# Fitting a helical minibinder to a fungal profilin

A phenylalanine stands out from a short helix on the actin-binding protein profilin, offering an aromatic ring beside a stretch of sheet. In this profilin from the fungal family Orbiliaceae, that surface was the site for a 64-residue minibinder.

Target: MSWQSYVDTSLLSSHKIDKAAIFSADGESVWATTPGFNITPETVKFFAANYDSLDSFFSKSTNIGEAKYVCIAQEPAGDGAYLRHGKMGVVIIKTKQALIIAHHPDTVERYDATKVTVALATYLTSVGY

Starting binder: MTEREKLLEKRIHLLAQGLLEIEQDPAYEDNLKAAAKDQTEEFPSVTPEEFRKALEERVEKLRQ

Here is the predicted structure of the unmutated complex.
């Protein structure tokens, strides 16, 4: 299964995620993305570099598209960070080799978006990524 | 202070720094409420109302 298939089939087809991307774990390479998911390379590298200590996530806003997102939670059991803008959100999960960034619209509850994103991260981990 | 109390104070400070950056954004109130609710899962001795008030107070102090 290609990296784009993970974005399209595992995330977008759930109808809980409207835009997503997968990068290398160091944030240096894009492996797949949704067209129009505008995240700067600088932001992705910030996520990769600071993932293990989420203090920087809590204290800063992050521009994604034209909106500022603020980290409001670390996922239970260390399964990533959750950034929020109003009722929209972004789930960020780093595995051994991959960095998954999944956006949900204001019509979708956080838990639904987190669940499908964690499921993909768990699968990738199980196959060595 | 206990280790839990130190962690709580640090969390309030960090979250308030992030919230201050969107204080003028229409999303601010929803973000504040969501943050307060989420943090009580980690800090169950604090109600969402108490957490929200603490966040608002810290944002005000940081603004000055």

The binder's first helix lay against that phenylalanine, target F58, and its neighbors D55 and S59. The second crossed target I72 and R84 and reached R110. Each mutant was made from the template, meaning the best design up to that point, and compared with it. All structures and binding effects here are computed estimates that only experiments could confirm.

## The target's F58 helix and the backbone around R84

With L14I, predicted affinity fell sharply. The binder's leucine had rested against target D55 and S59, whereas isoleucine touched F58 instead. Binder R11 lost F58, E21 lost target K60, and D38 lost target A73. Isoleucine branches closer to the backbone, which may have changed how the helix sat.

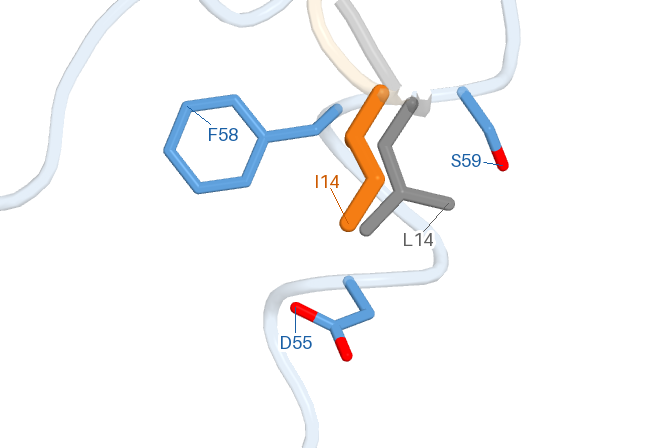
L14I beside target D55, F58 and S59, with the old side chain in gray, the new one in orange and target residues in blue. The close-ups each come from a single predicted structure, whose polar contacts are dashed; the text counts only contacts that most of the models share.

The N31K mutant was predicted to bind far more weakly. Binder N31 had lain against target R84 and hydrogen-bonded to the backbone of R84 and G86. With lysine there was no reliable model of the complex. A long, positive side chain probably could not stand in for a compact amide that both donates and accepts hydrogen bonds.

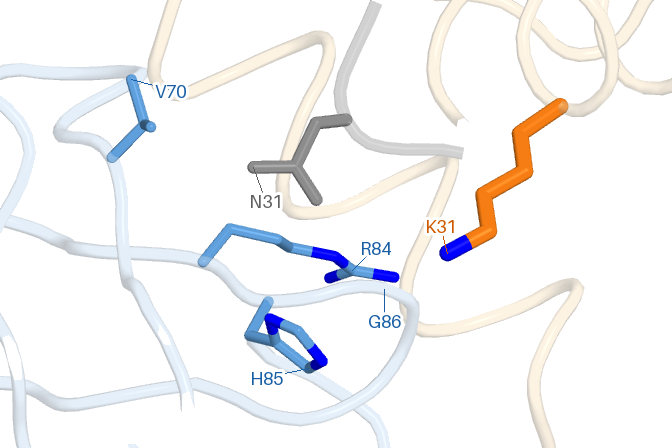
N31K laid onto the template's pose, near target V70, R84, H85 and G86.

Q17E/G18A was expected to be a much weaker binder. Binder Q17 had rested on target S59, which glutamate only grazed, while the new alanine pressed against target K60 and V70. Contacts appeared and disappeared along both helices. A methyl group in place of glycine may have crowded a close approach, although the added charge could equally have been responsible.

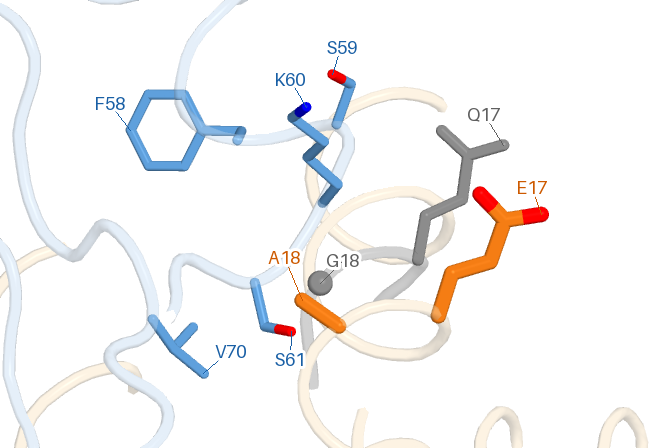
Q17E/G18A with target F58, S59, K60, S61 and V70.

Predicted affinity decreased steeply for L14Q/L15F. Glutamine hydrogen-bonded to target D55 but, like isoleucine before it, left S59 for F58. Phenylalanine kept leucine's partners, target F58 and I72. Binder R11 and D38 again lost contacts, and Q39 lost its hydrogen bond to the target's I72 backbone. The resemblance to L14I suggested a cost at position 14, though the larger ring may have contributed.

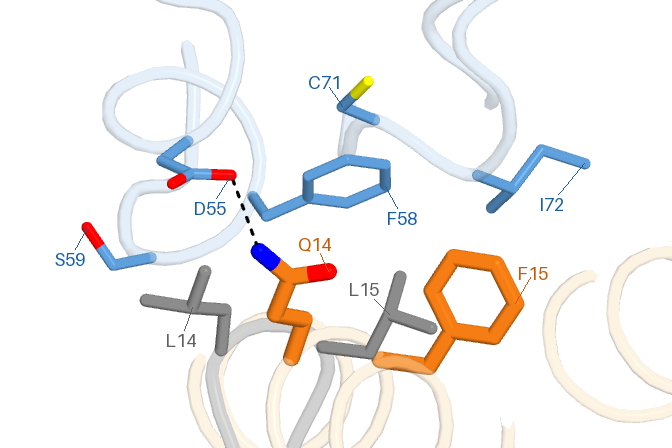
L14Q/L15F with target D55, F58, S59, C71 and I72.

N31Y was predicted to be strongly deleterious. Tyrosine lay against target V70 and R84 without making asparagine's backbone hydrogen bonds, and the salt bridge from binder D30 to target K87 disappeared. Extra surface apparently did not compensate for the polar fit. The starting design remained the template.

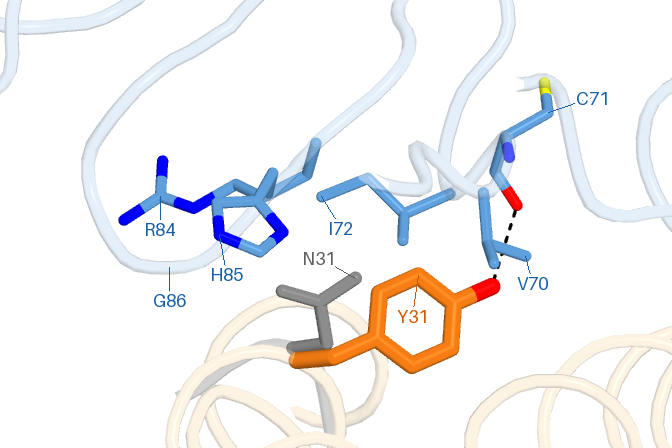
N31Y among target V70, I72, R84, H85 and G86.

## The patch around target I72 and the binder's flanks

For D30E/D38M, predicted affinity rose, and this mutant became the template. At binder position 30, the longer glutamate formed a salt bridge with target R84 in place of K87, while still touching G86 and K87. At position 38, methionine gave up aspartate's salt bridge to target R110 and nestled against I72, A73 and R110. This patch may have suited a greasy side chain better than a charge, but the double mutant alone could not divide the credit.

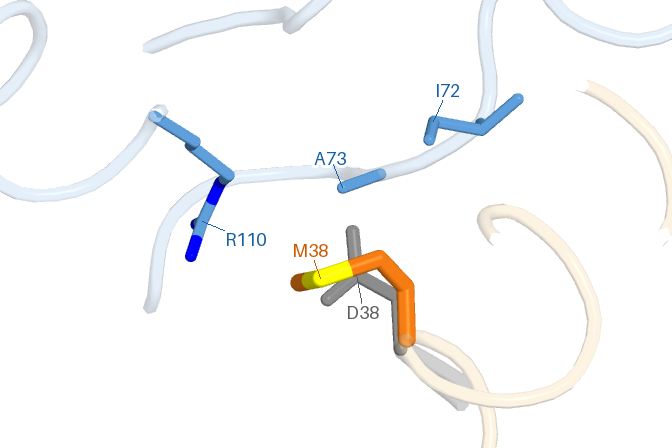
The D38M replacement of D30E/D38M, with target I72, A73 and R110.

K10I/A35I was predicted to be neutral. Binder position 10 lost its salt bridge to target D55, and isoleucine at 35 touched target I72 just as alanine had. Binder N31 gained target V70 and M38 gained Y82, while the E30 salt bridge vanished. Either these changes mattered little or they offset one another.

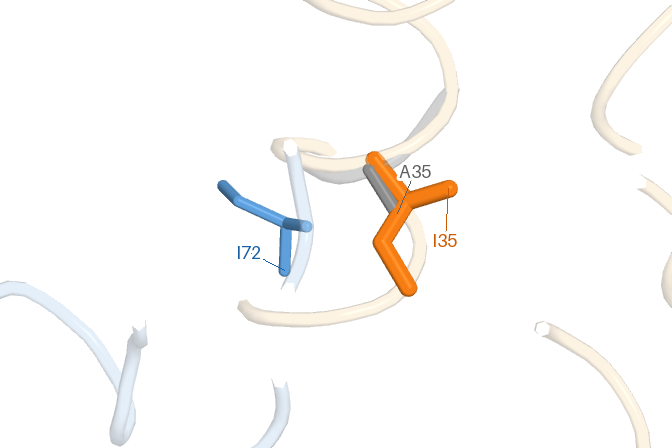
The A35I replacement of K10I/A35I, next to target I72.

R4Q left predicted affinity essentially unchanged. Neither the binder's arginine nor the glutamine made lasting contact with profilin, so removing this charge had little obvious bearing on the interface.

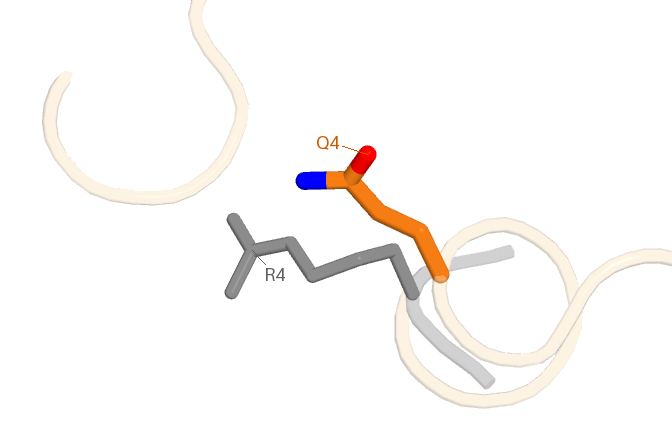
R4Q, with no target residue close enough to be drawn.

R11M/N31L was predicted to bind much more weakly. In the template, binder R11 leaned on target F58 and N31 held the target backbone, but the mutant could not be placed on profilin with confidence. Leucine is close to asparagine in size yet has no polar side-chain atoms, so lost hydrogen bonds were again a plausible cause. The share due to R11M remained unknown.

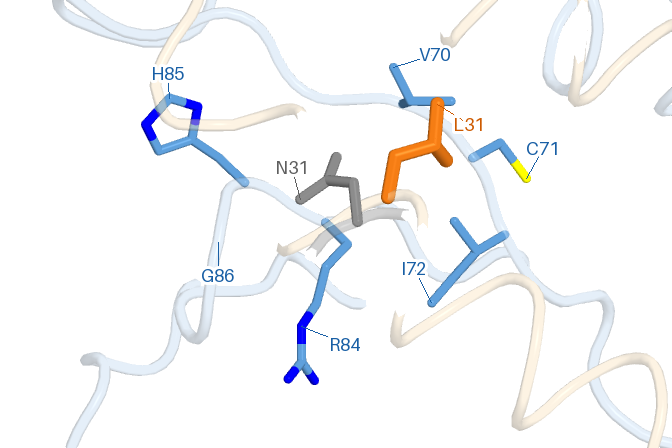
The N31L replacement of R11M/N31L laid onto the template's pose, near target V70, I72, R84, H85 and G86.

Predicted affinity held steady with E41P. The binder's glutamate had only brushed target R110, and proline had no lasting partner. Binder L15 picked up target I72 and M38 picked up Y82. Proline often disrupts helices, but any distortion here seemed to spare the interface.

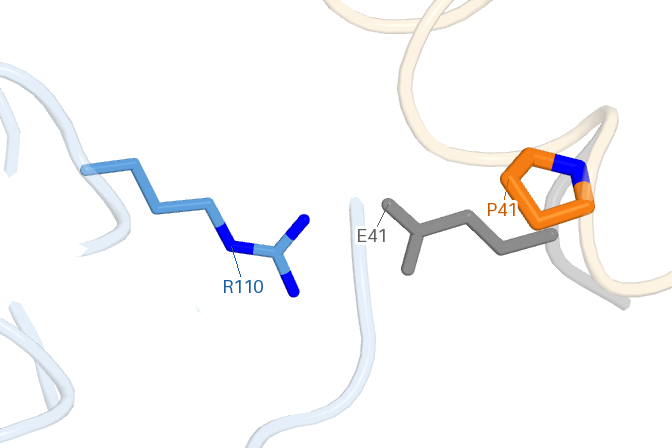
E41P near target R110.

## The polar rim from target K60 to K87

I22V/E30D was expected to bind about as well as the template. Valine kept isoleucine's contacts with target K68 and V70, and aspartate returned the salt bridge to K87. Binder N31 shifted from target R84 toward V70 but retained its hydrogen bond to G86. Since position 30 could revert at no apparent cost, D38M was the likelier source of the earlier gain.

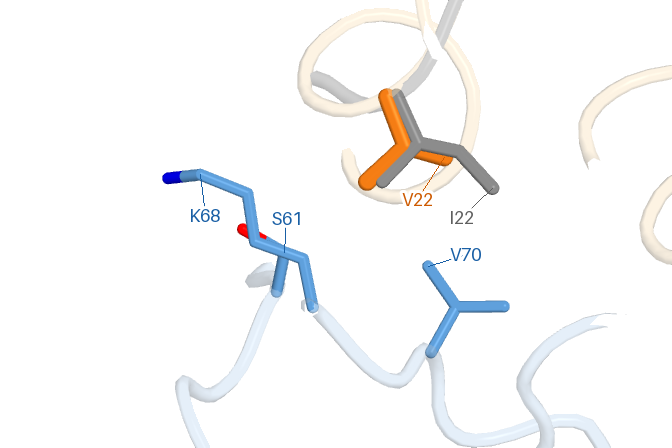
The I22V replacement of I22V/E30D, with target S61, K68 and V70.

The predicted effect of E21Y/E41Q was neutral too. Tyrosine stayed against target K60 and S61 but lost glutamate's hydrogen bonds to S61, and glutamine at binder position 41 found no regular partner. Those hydrogen bonds appeared replaceable, perhaps because the ring's contact made up for them. The template was still D30E/D38M.

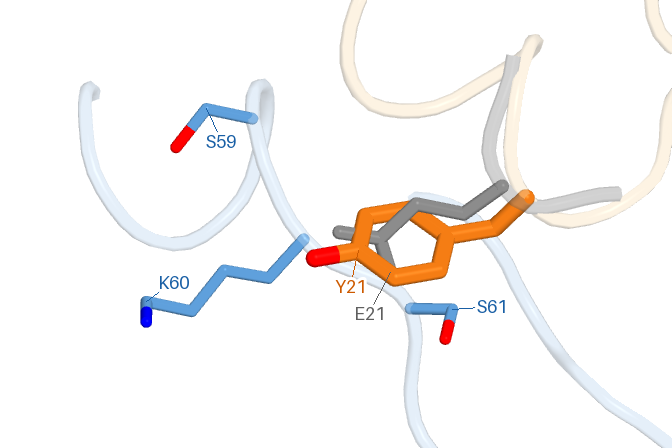
The E21Y replacement of E21Y/E41Q, with target S59, K60 and S61.

## Target I72, the aromatic residues beyond it and the edges of the site

The M38Y mutant was predicted to bind more tightly and became the new template. Tyrosine kept methionine's contacts with target I72 and R110, left A73, and reached Y82 and Y111. Binder E41 also gained a hydrogen bond to Y111, and L15 touched I72. A broad ring likely suited this patch because it could meet aliphatic, aromatic and arginine side chains at once. With only one replacement made, the predicted gain belonged to the tyrosine.

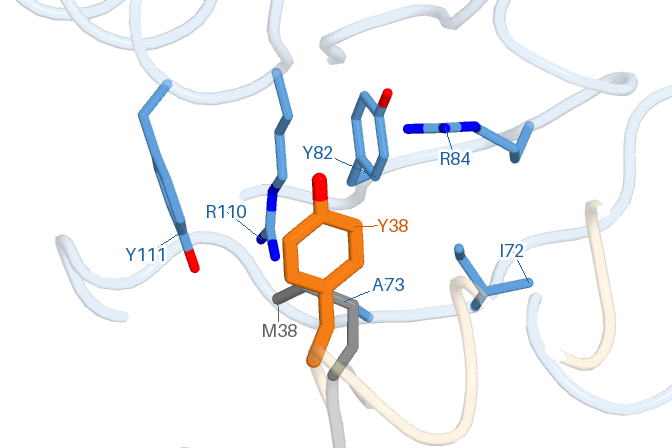
M38Y among target I72, A73, Y82, R84, R110 and Y111.

L15I made no clear difference to predicted affinity. The binder's leucine had spanned target F58 and I72, while isoleucine touched only F58. The same swap had been costly in the predictions at position 14, so tolerance for branching seemed to depend on the exact spot.

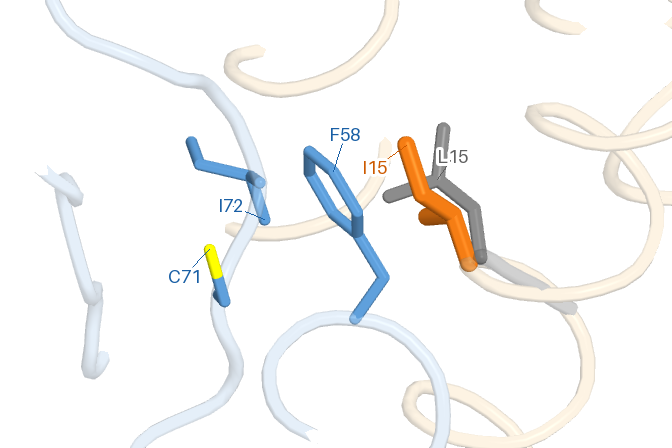
L15I with target F58, C71 and I72.

With A27E, predicted affinity stayed level. Glutamate kept alanine's contact with target H85 and extended to G86, without forming a salt bridge. Binder N31 traded its packing against target R84 for V70, and A34 took up R84. The charge probably remained exposed to water, contributing little.

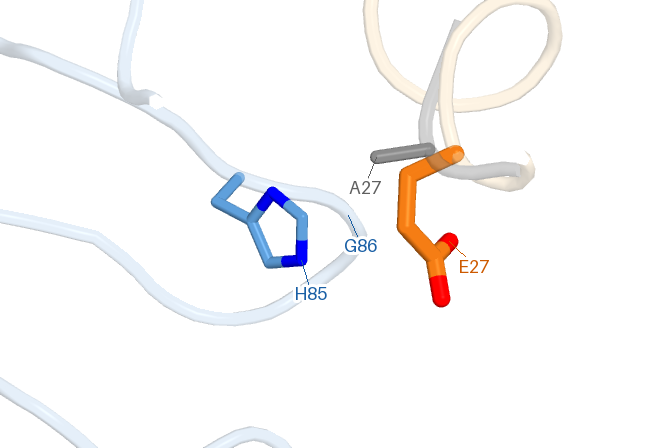
A27E beside target H85 and G86.

I22V on its own was predicted to be neutral. Valine again reached target K68 and V70, suggesting that isoleucine's extra carbon was dispensable. As in I22V/E30D, binder N31 let go of target R84 while keeping its hydrogen bond to G86.

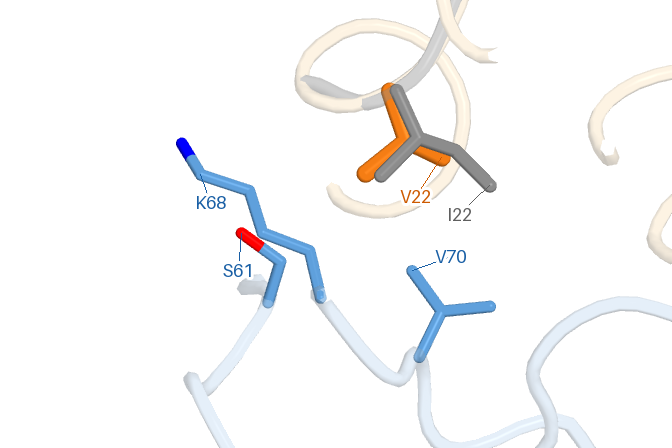
I22V with target S61, K68 and V70.

## What this profilin surface asks of a binder

The best design overall carried D30E and D38Y, the latter reached by way of methionine. Its modelled interface was confident, and it was predicted to bind far more tightly than the starting binder.

Best design: MTEREKLLEKRIHLLAQGLLEIEQDPAYEENLKAAAKYQTEEFPSVTPEEFRKALEERVEKLRQ

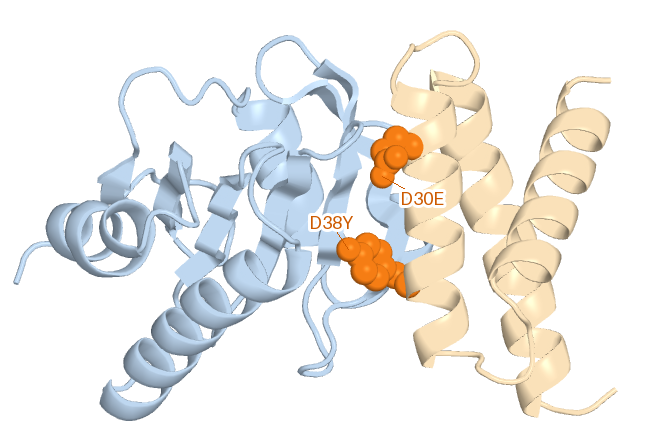
The whole final complex, with the target in pale blue, the binder in pale orange and the side chains that differ from the start as orange spheres.

On the binder's first helix, the predictions favored leucine at 14 against target D55 and S59, and leucine or isoleucine at 15 against F58. They also favored keeping Q17 and G18 together, with the glycine's backbone hydrogen-bonding to target S59 in the best design. Binder position 22 accepted either isoleucine or valine over target V70.

On the second helix, they favored asparagine at 31, whose hydrogen bond to the target's G86 backbone persisted even when the one to R84 did not. The clearest predicted gain came at binder position 38, where a tyrosine spanned target I72, Y82, R110 and Y111. Either acidic residue served at 30, and positions 4, 10, 21, 27, 35 and 41 tolerated the replacements tried, some only in pairs.

The predictions argued against lysine, tyrosine and probably leucine at binder position 31, against isoleucine at 14, and against the pairs L14Q/L15F and Q17E/G18A. Overall, they favored preserving the close fit at 14 and 31 and covering the patch beyond target I72 with an aromatic ring.